# Redesigning a minibinder against a MerR-type helix-turn-helix protein

The target is a bacterial HTH MerR-type domain-containing protein.

Target sequence: MKRYSIDTLIEILDVRPSFIKRLEQAEIILPMVQGKETFYTEYDIGMLLLAKDLKEMGINLAGIEVILEMRERMLTIRKEADDILYRLLKYIYENIKKDRRRWKTHER

Starting binder: MREAEELLREREERVEEFMLVDEREYARVVRENSGSVSPSTRRGLERIHRRFQLEFAIVLPAYRRVRRFLRRRRRR

Here is the predicted structure of the unmutated complex.
């Protein structure tokens, strides 16, 4: 997991610090805390980029929150699907291999 | 595997539910902001919404294909 400072976010996203603080106050962005340090992840960058685009479109904060919540749900669903489908397809492949061998298991 | 089949069914239903919620919530955001946004901004919102919907476009058929395969192996 790659960690980013707030200064790095400001530079990469070209946003004012007050914008990030406002989203944190609204609990739209939740930085990670370890000791005295706070840091952000690639997940936070994606959320901030979308929030910036929506703000520039003129969408109010309530609308931004809804759309960011939908993004969170979408990302969660996609991650769960990738994991489950990978594991199940691997299991199915192994069962097809067993069926195709056409040899009898000697059960005693 | 009956358990795997049931898990996939539950996941399919959850994805379908989220797609309906997403459709409803985007429509609500567009409606509640229609007085303050231009037609180009409205199209921008629709692009974001359709991008989210596209992420599910692969997931549902994949779940259904795997579930159908498991069901056929069980019954022949």

All the structures and changes in binding described here were predicted, and none was measured.

## Step 1: S36T and G44K

With S36T and G44K, computed binding went up over the starting design. The binder's Ser36, in the loop between its two helices, had only grazed target Gly58, whereas threonine hydrogen-bonded to that residue's backbone. On helix 2, lysine supplied the side chain that Gly44 lacked and lay against target Met57. Binder Thr41 lost its hydrogen bond to the Met57 backbone. Either mutation could account for the gain, and both were carried forward.

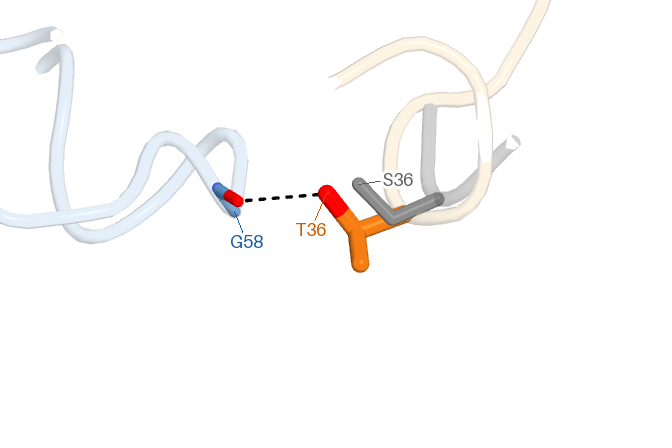
S36T beside target Gly58, with the old side chain in gray, the new one in orange and the target in blue. Throughout, dashed lines are the polar contacts of just the one model drawn; a bond that most other predictions lack is treated as absent in the text.

## Step 2: T41L

T41L sent computed binding sharply down from the best design so far. The binder's Thr41, on helix 2, had rested against target Met57; with leucine there, the complex could no longer be modelled reliably. Leucine would normally suit a methionine neighbour, so I suspect it was too bulky for the space. Thr41 stayed.

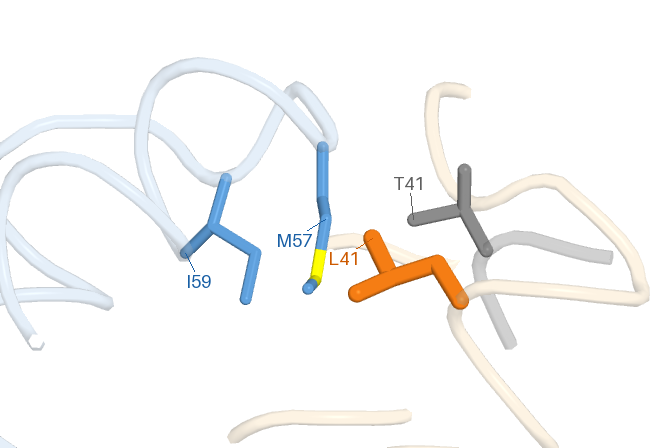
T41L with target Met57 and Ile59.

## Step 3: K44P, E55D, F56W and A62L

Computed binding went down when K44P, E55D, F56W and A62L were combined on the binder's helix 2. Asp55 preserved the glutamate's salt bridge to target Arg78. Trp56 kept the phenylalanine's contacts with target Met74 and Ile77 and added Arg73, while Leu62 sat more fully against target Leu85 than alanine had. Pro44, however, gave up most of the lysine's contact with target Met57. Proline also disrupts helical hydrogen bonding, making it a plausible but unproven culprit. The set was dropped.

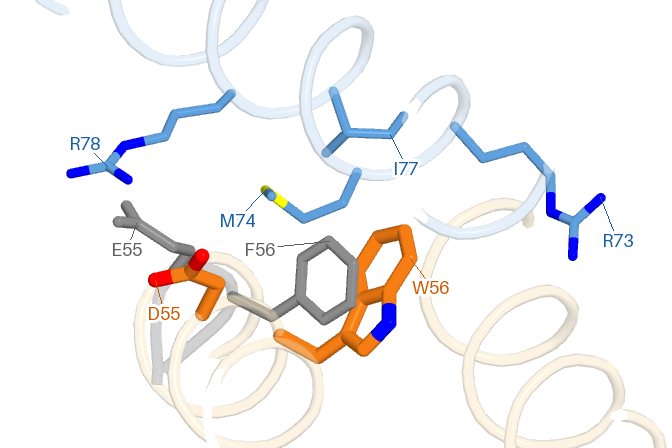
F56W and E55D with target Arg73, Met74, Ile77 and Arg78.

## Step 4: R11Q

R11Q left computed binding about level. On the binder's helix 1, Arg11 had formed a salt bridge with target Glu80 and leaned on target Ile84. Glutamine kept only the Ile84 contact, which suggests that the charge pair contributed little, as is common near solvent. Arginine was retained.

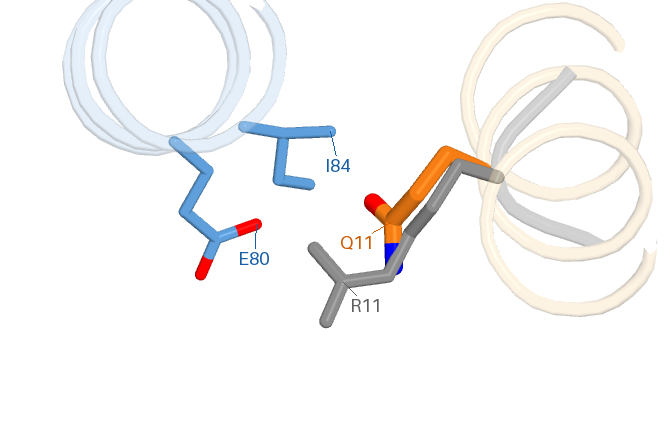
R11Q with target Glu80 and Ile84.

## Step 5: R14Y, V29Y, I48L and A62S

Together, R14Y, V29Y, I48L and A62S drove computed binding far down, and all were discarded. The variant had no trustworthy placement, leaving only the old contacts to reason from. Binder Arg14, Ile48 and Ala62 had merely brushed the target, but Val29 on helix 1 had nestled against target Gly63, Val66 and Ile67. A glycine lets a neighbouring helix approach closely, so a tyrosine ring may not have fitted, although that mutation was not tested alone.

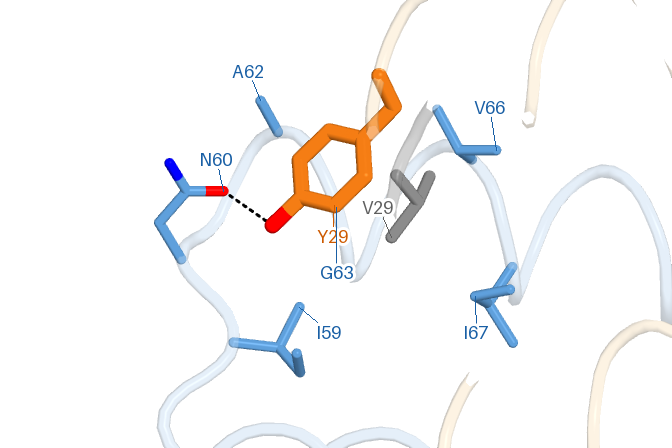
V29Y with nearby target residues, including Gly63, Val66 and Ile67.

## Step 6: L45Y

On its own, L45Y brought computed binding down steeply. Leu45, on the binder's helix 2, had been tucked against target Met57 and Ile59, and the tyrosine variant gave no dependable model of the complex. A rigid ring tipped with a hydroxyl was probably a poor match for this nonpolar spot. Leucine remained.

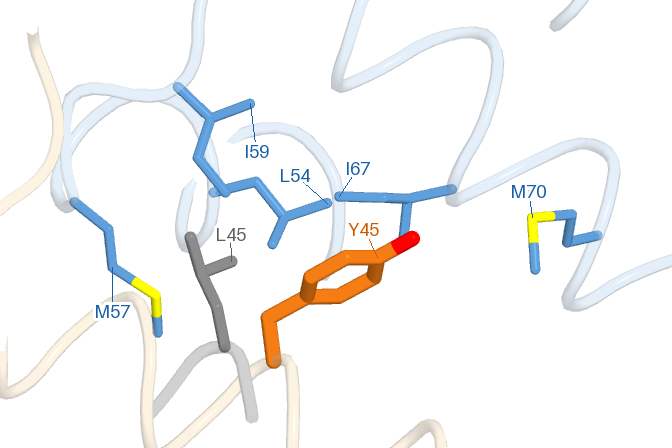
L45Y with target Leu54, Met57, Ile59, Ile67 and Met70.

## Step 7: L8K, V15I, V59E and Y63M

After L8K, V15I, V59E and Y63M, computed binding was far down, and none was kept. On the binder's helix 1, Leu8 had met target Leu88 and Val15 had skimmed Ile77. On helix 2, Val59 had lain against target Arg78 and Ala81, and Tyr63 against Ala81 and Leu85. The new contacts could not be read with confidence. Putting charges at positions 8 and 59, on a largely hydrophobic face, seems the likeliest problem because charged groups are costly to bury.

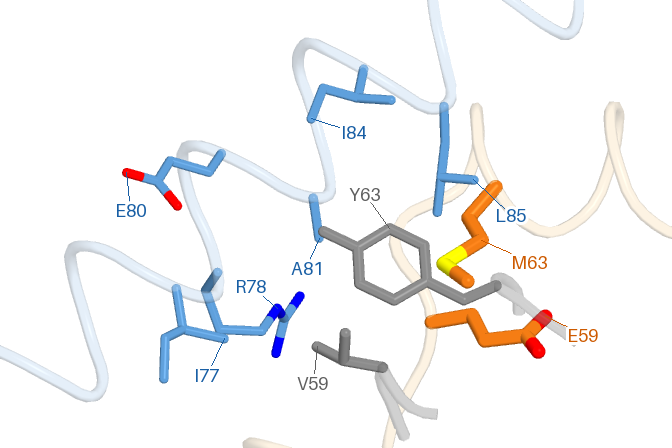
Y63M and V59E, with the variant laid onto the earlier design's pose, near target Arg78, Ala81 and Leu85.

## Step 8: E25L and Y63R

The pair E25L and Y63R took computed binding a long way down. The binder shifted on the target: Leu25 on helix 1 met target Ile67 and Met70, where glutamate had met Val66 and Met70. Arg63 found no stable partner in place of the tyrosine's contacts with target Ala81 and Leu85. Binder Phe18 also left target Met70 and Arg73. New contacts near the binder's N-terminus apparently did not compensate, and both mutations were rejected.

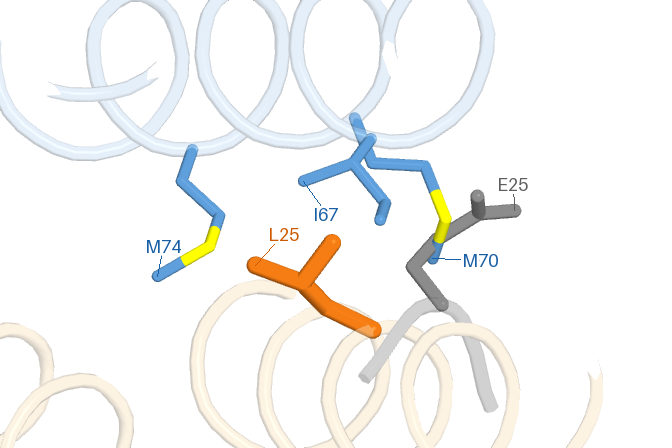
E25L, with the old binder laid onto the new pose, near target Ile67, Met70 and Met74.

## Step 9: A4I and I48V

Computed binding went down heavily with A4I and I48V, so neither was adopted. The binder's Ala4, on helix 1, had only just reached target Leu88, and Ile48 on helix 2 had lightly touched target Leu50, Leu54 and Met57. Those faint contacts do not explain why the variant could not be placed convincingly.

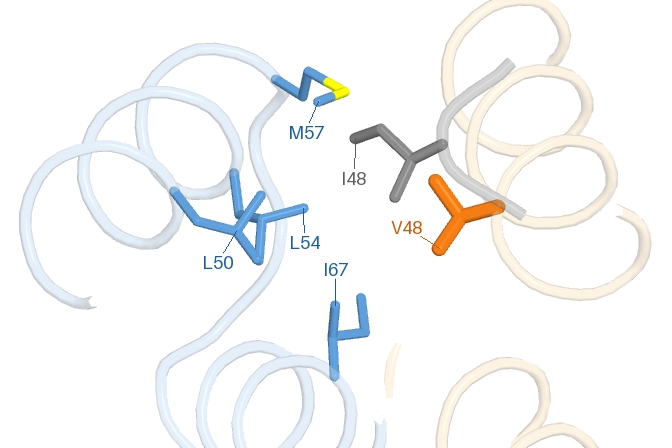
I48V with target Leu50, Leu54, Met57 and Ile67.

## Step 10: A62R

A62R made computed binding go up. Alanine at this position on the binder's helix 2 had scarcely reached target Leu85. Arginine laid its aliphatic stem against that leucine and formed a salt bridge with target Asp82. Elsewhere, binder Asp22 paired with target Arg73. A long side chain with a charged tip seems to suit this boundary between nonpolar and acidic surface, and the variant became the best design so far.

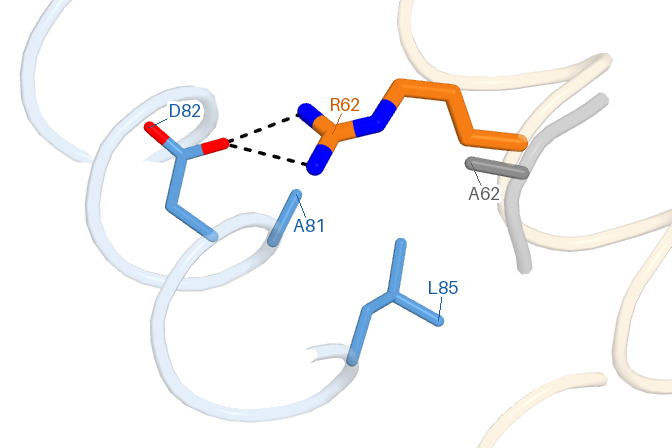
A62R with target Ala81, Asp82 and Leu85.

## Step 11: A4D, T36A, Y63I and F69V

Combining A4D, T36A, Y63I and F69V moved computed binding down. The binder's Asp4 gained a salt bridge with target Arg87 and contacts with Ile84 and Leu88, and Val69 on helix 2 still touched target Ile92 as phenylalanine had. But Ala36 lost the hydrogen bond to the target's Gly58 backbone, and Ile63 kept target Leu85 while losing Ala81. The pairing of binder Asp22 with target Arg73 also disappeared. The losses presumably outweighed the gains, and the set was abandoned.

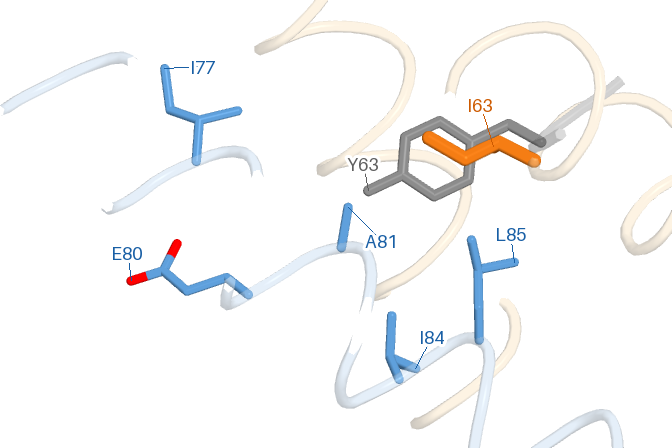
Y63I with nearby target residues, including Ala81, Ile84 and Leu85.

## Step 12: R14W and N33R

With R14W and N33R on the binder's helix 1, computed binding went down by a wide margin. Arg14 had by then been paired with target Glu80, while Asn33 had touched target Ile59 and hydrogen-bonded to the Asn60 backbone. No credible arrangement emerged for the variant. Tryptophan cannot form that salt bridge, and arginine may be too long to replace asparagine's close contact, so either could have been responsible. Both were left behind.

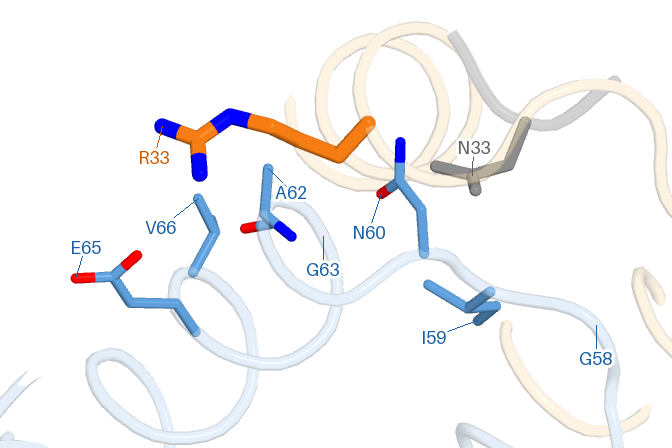
N33R, with the variant laid onto the earlier design's pose, near target Gly58, Ile59 and Asn60.

## Step 13: T41A

Computed binding was essentially unchanged by T41A. The binder's Ala41 touched target Met57 just as threonine had, implying that the hydroxyl was dispensable. Alongside T41L, this pointed to a limit on size. Threonine was kept.

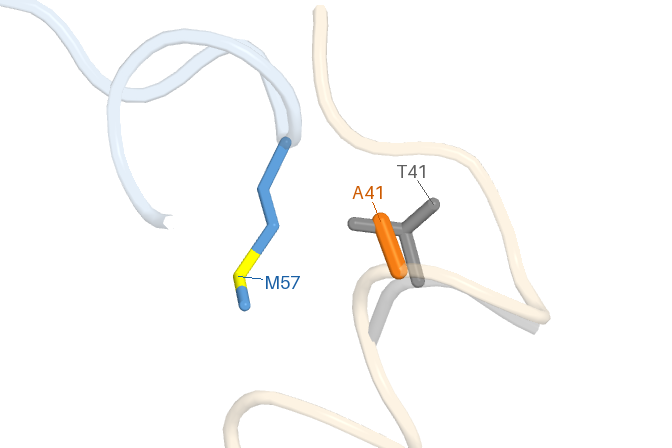
T41A with target Met57.

## Step 14: R11K, V37M, E55V and F69Y

R11K, V37M, E55V and F69Y together sent computed binding up. The binder's Lys11 preserved the salt bridge with target Glu80 and the contact with Ile84, and also lay along Glu80. Val55 stayed against target Met74 and exchanged the salt bridge with Arg78 for nonpolar contact. Tyr69 still met target Ile92, while loop residue Met37, like the valine before it, hardly engaged the target.

Elsewhere, binder Asn33 gained a further hydrogen bond to target Asn60, and binder Tyr63 gained one to the target's Ala81 backbone. Binder Arg62 lost its bridge to target Asp82, so that pairing was apparently not essential. No single mutation could be credited, and all four entered the best design so far.

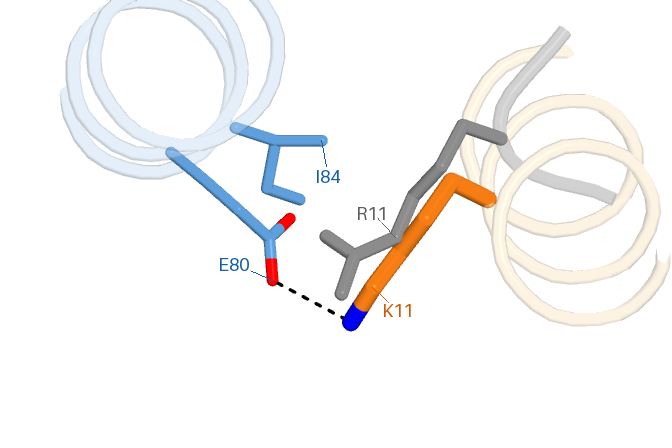
R11K with target Glu80 and Ile84.

## Step 15: T41S

T41S held computed binding roughly steady and was not taken up. The binder's Ser41 maintained the contact with target Met57, with only local changes around it. Serine, alanine and threonine thus behaved alike, consistent with room for a small residue, polar or not.

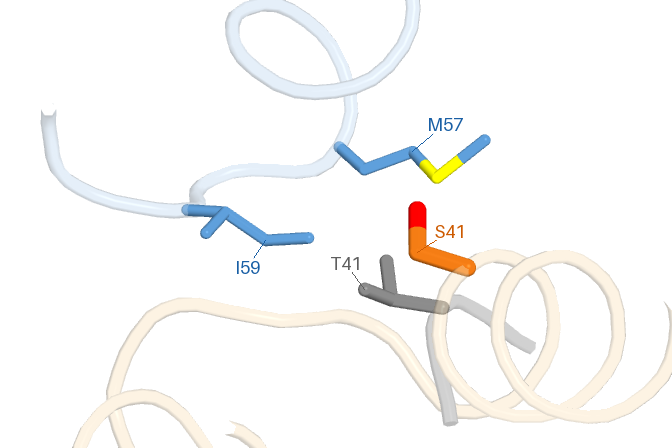
T41S with target Met57 and Ile59.

## Step 16: H49V

Following H49V, computed binding stayed about where it was. On the binder's helix 2, valine touched target Met70 as histidine had. Binder Ile48 gained contact with target Leu50, while binder Leu45 lost target Met57. The histidine ring seemed to offer nothing special, but it was retained.

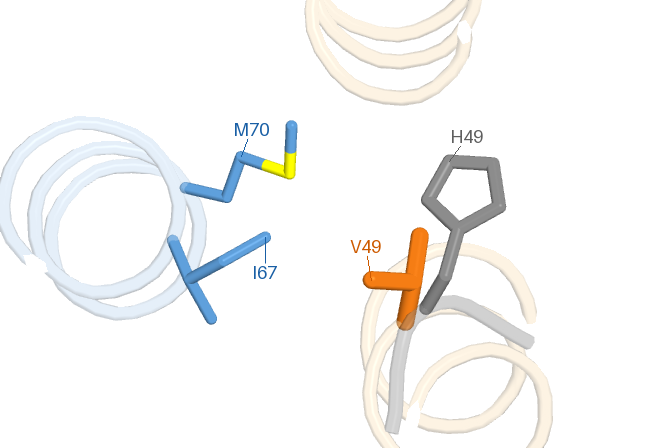
H49V with target Ile67 and Met70.

## The resulting design

The best design overall came from step 14 and carried R11K, S36T, V37M, G44K, E55V, A62R and F69Y. Its computed binding was far above that of the starting design, and its interface was predicted with confidence.

Final binder: MREAEELLREKEERVEEFMLVDEREYARVVRENSGTMSPSTRRKLERIHRRFQLVFAIVLPRYRRVRRYLRRRRRR

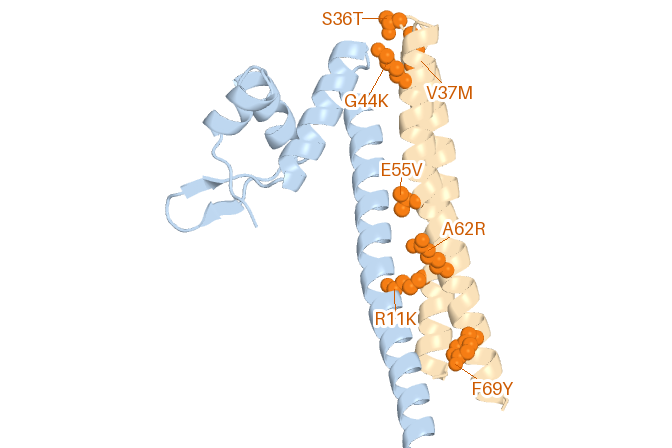
The whole final complex, with the target in pale blue, the binder in pale orange and the side chains that differ from the start as orange spheres.

## What this target wants

The predictions favor a continuous hydrophobic face along the target's helices. Binder Phe18, Phe52, Val55, Phe56 and Val59 cover the stretch from target Met70 to Ala81. Binder Leu8, Tyr63, Val66, Tyr69 and Leu70 continue it across target Leu85, Leu88 and Ile92. Every variant that replaced Tyr63 had lower computed binding, though always with other mutations present.

Around target Met57 to Ile67, the predictions favor a careful fit: a small residue at binder position 41, leucine rather than tyrosine at 45, and probably a compact residue at 29. Binder Asn33 supplies hydrogen bonds to the target's loop, and Thr36 with Lys44 helped as a pair.

At the edges, long side chains such as binder Arg62 and Lys11 can cover nonpolar surface while leaving their charges near water, and individual salt bridges appeared expendable. The clearest thing to avoid is extra bulk at binder positions 41 and 45. More tentatively, the predictions argue against proline at 44, charges at 8, 59 or 63, aromatic rings at 14, and replacing Ile48.